# Nanobody variants against a terpene synthase metal-binding domain-containing protein

A histidine, the only one in the target sequence, sat at one edge of a largely helical site rich in aromatic and acidic side chains. The target was a terpene synthase metal-binding domain-containing protein from Pentapetalae, possibly a single domain of it, and the binder was a 122-residue nanobody. All structures were modeled, and the effects on binding are estimates that no experiment has checked.

Target sequence: MANDDMYDTYGSLDEVELFTDAVKRWDTGAMVKLPCYMQICYLAMFNFGNDLAYYDLKIHGLNLLSNIKNEVANNVLGYFEFFLFL

Starting nanobody: QVQLQESGGGLVQPGGSLRLSCSASGSISKLLEMGWYRQALGKQRELVANIYINGQADYIDSVKGRFTISRDNAKNMVYLQMNSLKPEDTAVYFCNAIDLIDLRDLEFEDYWGQGTQVTVSS

Predicted starting complex, target first:
Amino acid sequence: MANDDMYDTYGSLDEVELFTDAVKRWDTGAMVKLPCYMQICYLAMFNFGNDLAYYDLKIHGLNLLSNIKNEVANNVLGYFEFFLFL
Amino acid sequence: QVQLQESGGGLVQPGGSLRLSCSASGSISKLLEMGWYRQALGKQRELVANIYINGQADYIDSVKGRFTISRDNAKNMVYLQMNSLKPEDTAVYFCNAIDLIDLRDLEFEDYWGQGTQVTVSS
């Protein structure tokens, strides 16, 4: 007896909420509860955001870290797919 | 290797509107940020507006509510709609872009256009 729709719905929602919360916290401590593939993706997004913010500061003298965090946090699925597709 | 070309500058009366356009061409990888900076005579270049690849935008306080930045990722274009223009907005406006040139090493490159003059005068 297969009831696959309930699996997919509940498991994905909880994991997406945990991932989004970790991104909003911008803290590597929050990711430890995530599945391995999400931890890899989270670290890629975290490193990307910090490196881009450093580049803006170095090249333009602009501290855009908060803005970049908001851009990533408000577009989590887009950035998640961006790094998974790599 | 990326070339940026601005257009849409000109002379306009106070309260008027202009729309600036900037096209990116060449060896484009992924334009993470596009933006507009301006430099008034005798002053340092300053940020006006910046837009990220997913459409979120930043503005300096003096242009909020008057200027709108937008981008068309399919055409590699960025636009600045400037409404309610003031004499203080007179400057050369430069298009800027940050390209992600190496995704594995997170290497970025910074490009500038040649600028377009905006003059707001009665």

Numbering is sequential along each chain, not by an antibody scheme. Each variant was made from, and compared with, the working design: the best one up to that point.

## 1. Asp58Gly + Phe108Tyr

The binder's Asp58, in CDR2, hydrogen-bonded to target Asn67, while its CDR3 residue Phe108 lay against target Asp51, Leu52 and Tyr55. The double variant underperformed in silico. Tyr108 formed a hydrogen bond to Asp51, but Gly58 only grazed Asn67, and binder Leu32, Gln56 and Leu106 also lost contacts. Those losses may have outweighed the new bond, though neither mutation was tested alone.

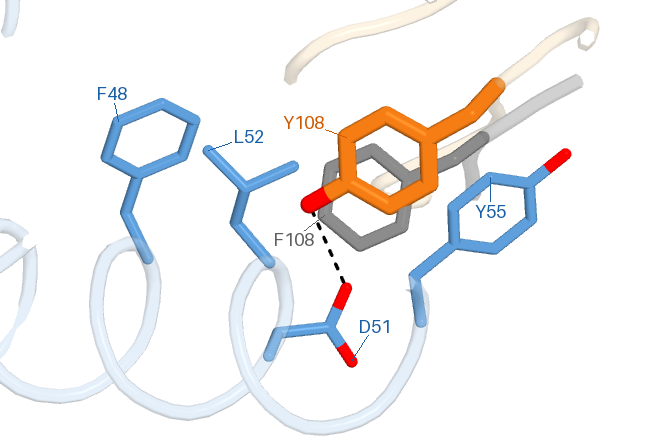
Phe108Tyr, with the old side chain in gray, the new one in orange, and target Phe48, Asp51, Leu52 and Tyr55 in blue. The close-ups each come from a single predicted structure, whose polar contacts are dashed; the text follows the consensus of the predictions, so the two can differ.

## 2. Phe108Leu

Leucine replaced the binder ring that rested on target Asp51, Leu52 and Tyr55. Predicted binding was greatly reduced, and no reliable complex emerged. Leucine is hydrophobic too, so this stretch of helix probably needed the ring's broad, flat surface.

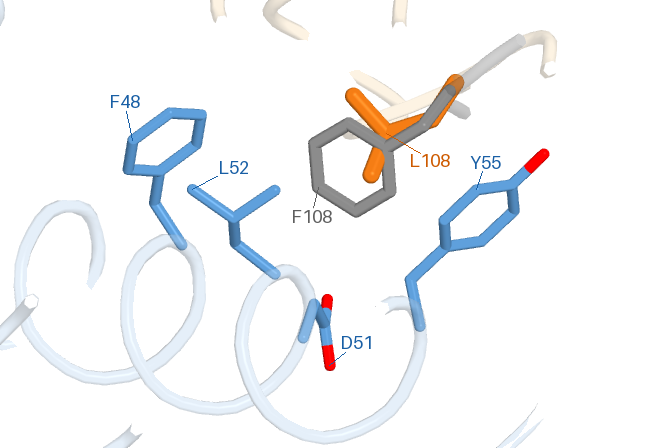
Phe108Leu beside target Phe48, Asp51, Leu52 and Tyr55.

## 3. Glu33Gly

Glu33, in CDR1, touched target Leu52 and lay near the like charge of target Asp56. The variant was far inferior by the score and could not be placed with confidence. Any relief from repulsion may have been outweighed by lost packing or a looser backbone.

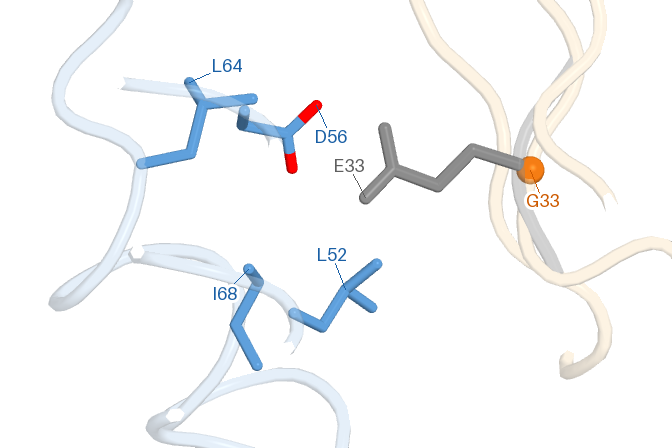
Glu33Gly laid onto the earlier design's pose, with target Leu52, Asp56, Leu64 and Ile68.

## 4. Asp58Asn

This mutation neutralized the binder side chain that hydrogen-bonded to target Asn67. The variant underperformed badly in silico, leaving its position on the target uncertain. Asparagine is similar in size but swaps an accepting oxygen for a donor group, which suggests that the carboxylate itself mattered.

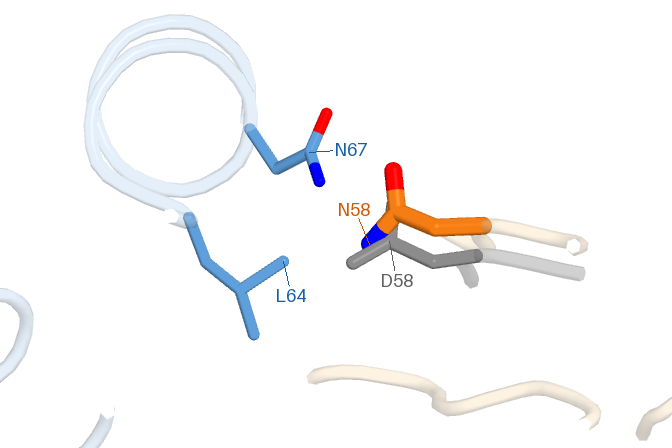
Asp58Asn near target Leu64 and Asn67.

## 5. Asp110Leu

Asp110, in CDR3, hydrogen-bonded to target His60 and, through a backbone bond, to target Tyr55; it also touched Ile59 there. With leucine, predicted binding was sharply reduced and no dependable pose was found. A hydrocarbon side chain cannot hydrogen-bond to histidine, a likely cause.

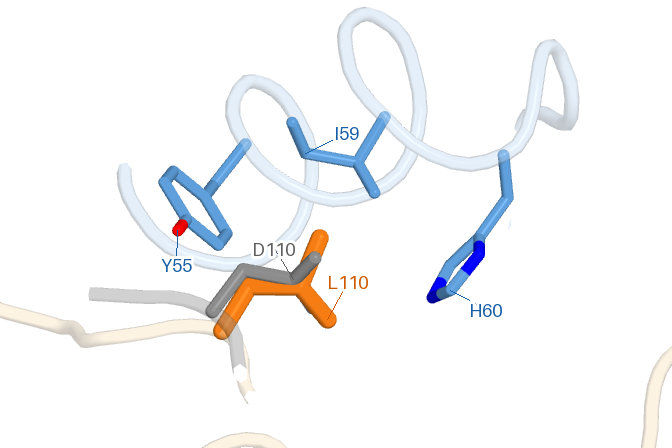
Asp110Leu with target Tyr55, Ile59 and His60.

## 6. Glu33Leu

Binder Glu33, beside target Leu52 and Asp56, was given a hydrophobic replacement. The result was much inferior by the score, with no trustworthy arrangement of the two chains. Since glycine had also fared poorly, glutamate may have supported the nanobody's own loops; its target contacts did not explain the preference.

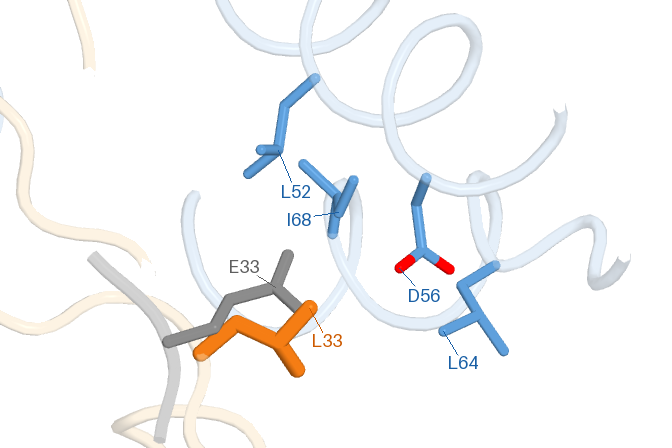
Glu33Leu among target Leu52, Asp56, Leu64 and Ile68.

## 7. Lys30Arg + Tyr52Phe

Lys30, in CDR1, leaned on target Phe82, and Tyr52, in CDR2, covered target Asn67, Ile68 and Glu71. Together the mutations greatly reduced predicted binding, and the model settled on no clear pose. Either the bulkier charged group or the missing hydroxyl could have been responsible.

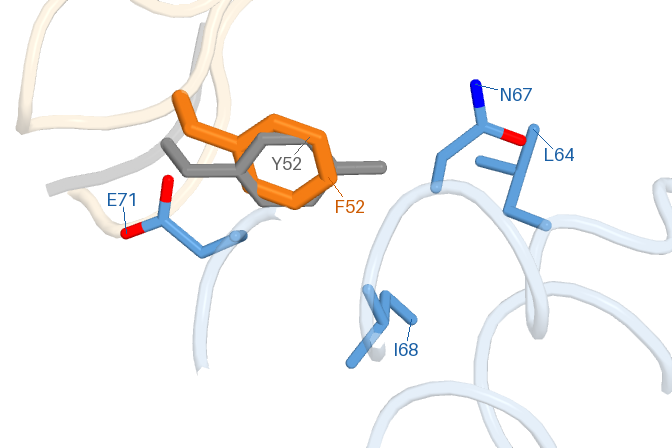
Tyr52Phe next to target Leu64, Asn67, Ile68 and Glu71.

## 8. Asn54Glu + Leu103Ala

Asn54, in CDR2, hydrogen-bonded to target Glu71 and Tyr79 and touched Asn75. Leu103, in CDR3, met target Phe82 and Leu86. The pair outperformed the working design in silico and was carried forward.

Glu54 kept a backbone hydrogen bond to Glu71 and packed against Glu71, Asn75 and Tyr79 without the former side-chain bonds. Ala103 still reached Phe82 and Leu86. Binder Arg104 now touched target Leu86, and binder Gln56 traded a bond with target Asn67 for one with Glu71, while binder Ile98 left target His60. The loops may have settled more favorably, but neither mutation could be credited separately.

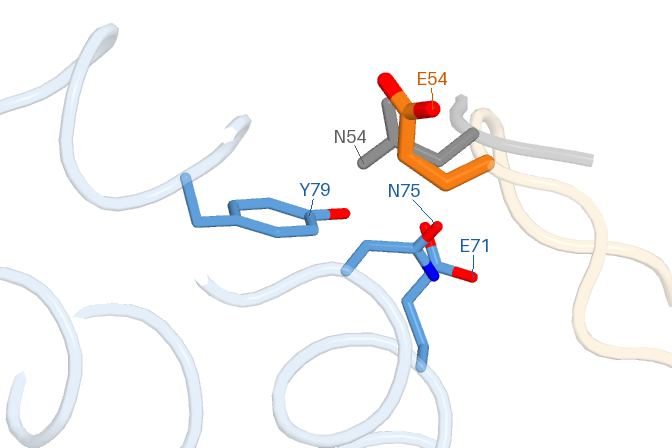
Asn54Glu alongside target Glu71, Asn75 and Tyr79.

## 9. Tyr52Phe + Asp110Asn

These mutations removed the hydroxyl from binder Tyr52, beside target Asn67, Ile68 and Glu71, and the charge from binder Asp110, the partner of target His60. The variant was far inferior by the score and gave no credible complex. Both positions had figured in earlier setbacks, so either change could have been the cause.

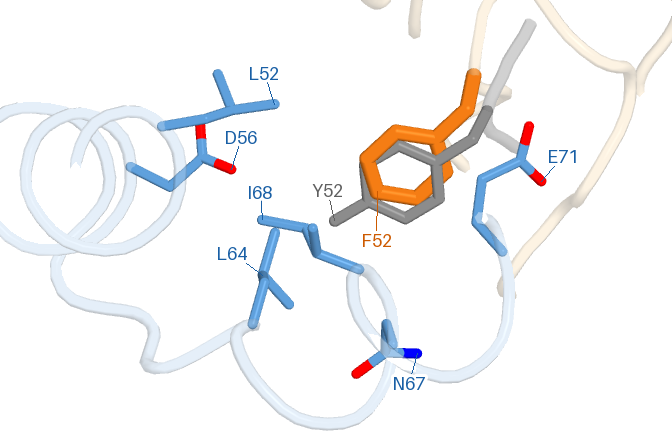
Tyr52Phe with target Leu52, Asp56, Leu64, Asn67, Ile68 and Glu71.

## 10. Ala57Thr

Ala57, in CDR2, had no persistent contact with the target. Predicted binding was improved, and the variant became the working design. Thr57 made no lasting contact either, so the interface offered no explanation. Threonine favors extended backbones and may have steadied its interacting neighbors, binder Gln56 and Asp58.

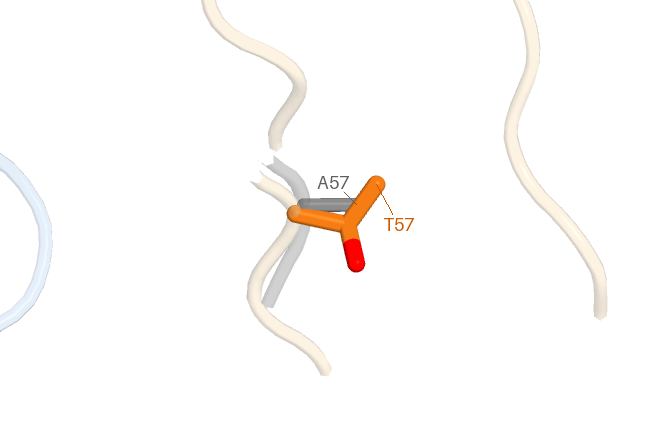
Ala57Thr, with no target residue close enough to be drawn.

## 11. Leu32Val

Leu32, in CDR1, sat on the hydrophobic patch formed by target Phe48 and Leu52. Valine was superior by the score and was kept. It retained that packing, while binder Tyr52 and Ile98 gained contact with target Leu52, and binder Phe108 reached target Phe48. The shorter side chain plausibly let its neighbors close in around the patch.

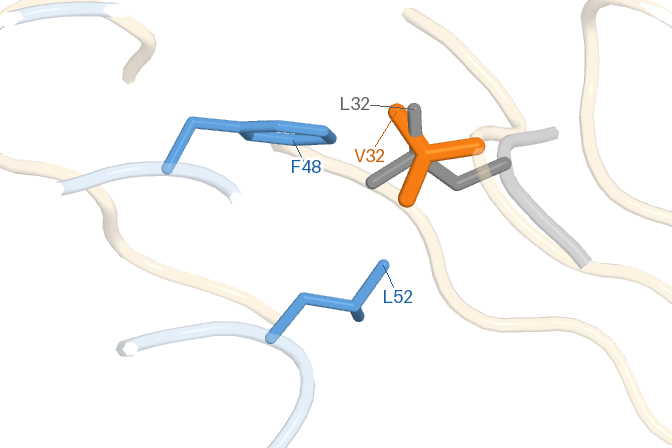
Leu32Val against target Phe48 and Leu52.

## 12. Tyr52Val

Binder Tyr52 by now spanned target Leu52, Ile68 and Glu71. Substituting valine greatly reduced predicted binding. Val52 reached only Glu71, and although binder Glu33 touched target Leu52, binder Asp58 parted from target Asn67 and binder Gly55 lost its backbone bond to Glu71. The ring probably both filled space and positioned CDR2.

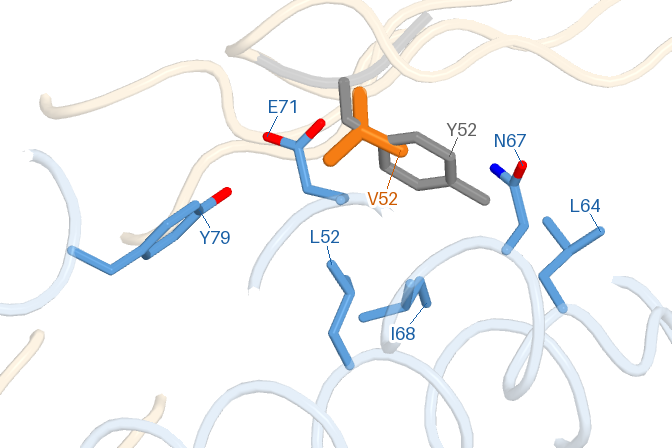
Tyr52Val amid target Leu52, Leu64, Asn67, Ile68, Glu71 and Tyr79.

## 13. Leu100Pro

Leu100, in CDR3, nestled against target Phe48 and Phe82. The proline variant underperformed by a wide margin in silico. Pro100 held no stable contact, binder Lys30 left Phe82, and CDR2 lost contacts despite small gains at target Tyr55 and His60. Proline likely lacked the reach to bridge the rings and may have bent the loop.

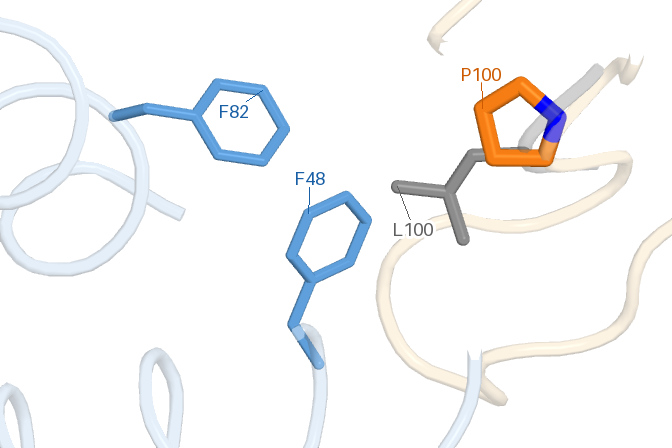
Leu100Pro near target Phe48 and Phe82.

## 14. Val32Ala

Binder Val32, in contact with target Phe48 and Leu52, was trimmed to a methyl group. The variant was inferior by the score. Ala32 touched Leu52 but not Phe48; elsewhere, binder Gly55 lost its bond to target Glu71 and binder Ile98 regained target His60. Leucine had apparently been slightly too long here, and alanine too short.

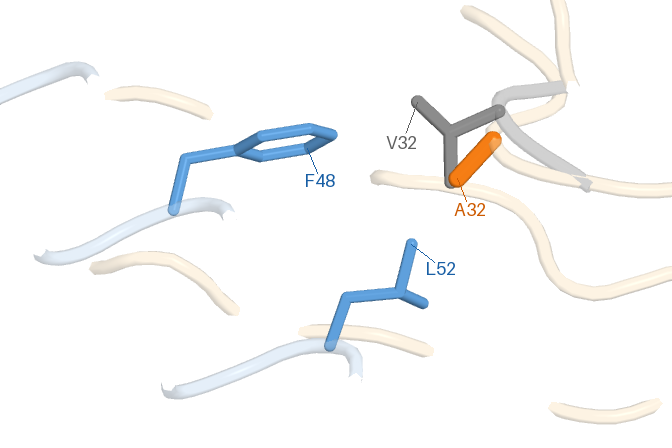
Val32Ala beside target Phe48 and Leu52.

## 15. Leu100Glu

A carboxylate replaced the binder leucine lying against target Phe48 and Phe82. Predicted binding was strongly reduced. Glu100 kept only Phe48, and binder Ala103, Gln56 and Trp112 lost target Phe82, Asn67 and His60, respectively. The aromatic surface probably offered little to compensate for burying a charge.

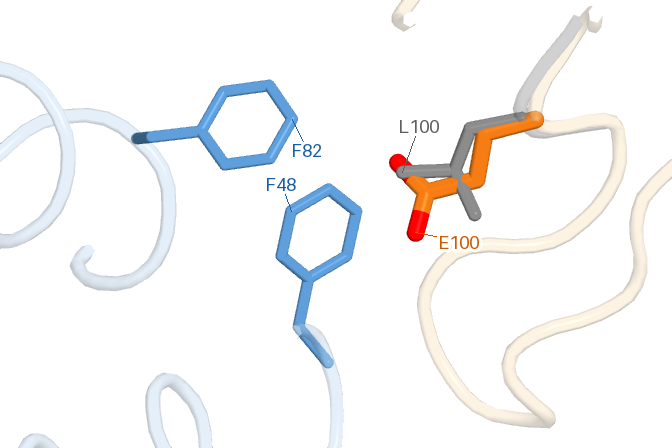
Leu100Glu facing target Phe48 and Phe82.

## 16. Ile53Leu

Ile53, in CDR2, only brushed target Glu71 and Tyr79. Predicted binding was essentially unchanged, so isoleucine stayed. Leu53 showed a backbone hydrogen bond to Glu71, but the side chain was probably too peripheral for its shape to matter much.

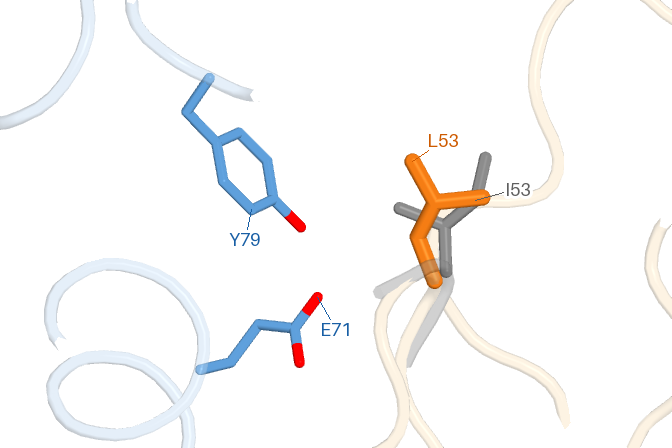
Ile53Leu near target Glu71 and Tyr79.

## 17. Val32Ile + Glu54Arg

Binder Val32 touched target Phe48 and Leu52, while binder Glu54 lay along target Glu71, Asn75 and Tyr79. The variant was about level by the score and was not adopted. Ile32 preserved valine's contacts. Arg54 kept the backbone bond to Glu71 and rested on target Asn75, Gly78 and Tyr79 without forming a salt bridge. Charge at position 54 seemed to matter little, although the mutations could have offset each other.

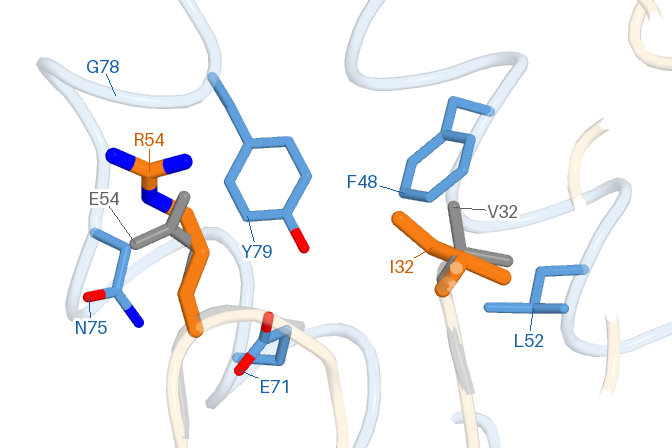
Val32Ile + Glu54Arg with target Phe48, Leu52, Glu71, Asn75, Gly78 and Tyr79.

## What the predictions favor at this site

The best design was variant 11, carrying Leu32Val + Asn54Glu + Ala57Thr + Leu103Ala. It far outperformed the starting nanobody in silico, with a confidently modeled interface.

Final nanobody: QVQLQESGGGLVQPGGSLRLSCSASGSISKLVEMGWYRQALGKQRELVANIYIEGQTDYIDSVKGRFTISRDNAKNMVYLQMNSLKPEDTAVYFCNAIDLIDARDLEFEDYWGQGTQVTVSS

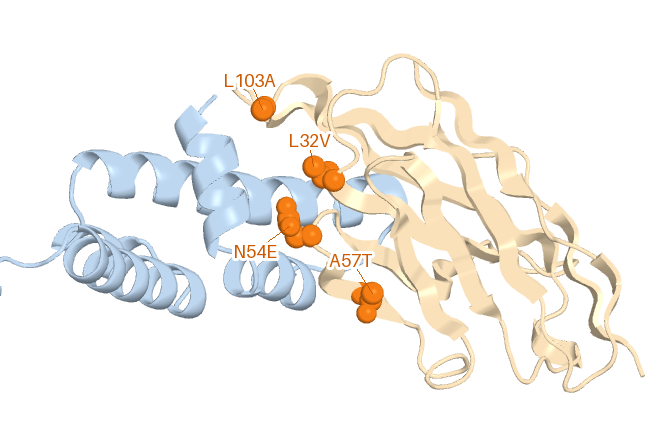
The final complex, with the target in pale blue, the binder in pale orange and the side chains that differ from the start as orange spheres.

The predictions favored close hydrophobic packing over target Phe48, Leu52, Tyr55 and Phe82. On the binder, that meant a compact branched side chain at 32, leucine at 100 and phenylalanine at 108, with tyrosine at 52 extending the cover to target Ile68 and Glu71.

Around that core, they favored binder aspartates at 58 and 110, facing target Asn67 and His60, and CDR2 backbone hydrogen bonds to target Glu71. Binder Glu33 was preferred despite the nearby target Asp56, and Thr57 helped without touching the target. Binder positions 53, 54 and 103 appeared more tolerant, though the last two were changed only in pairs.

The changes to avoid, on this computed evidence, were removing the binder's rings at 52 or 108, shrinking 32 to alanine, putting proline or a negative charge at 100, and stripping the carboxylates from 33, 58 or 110.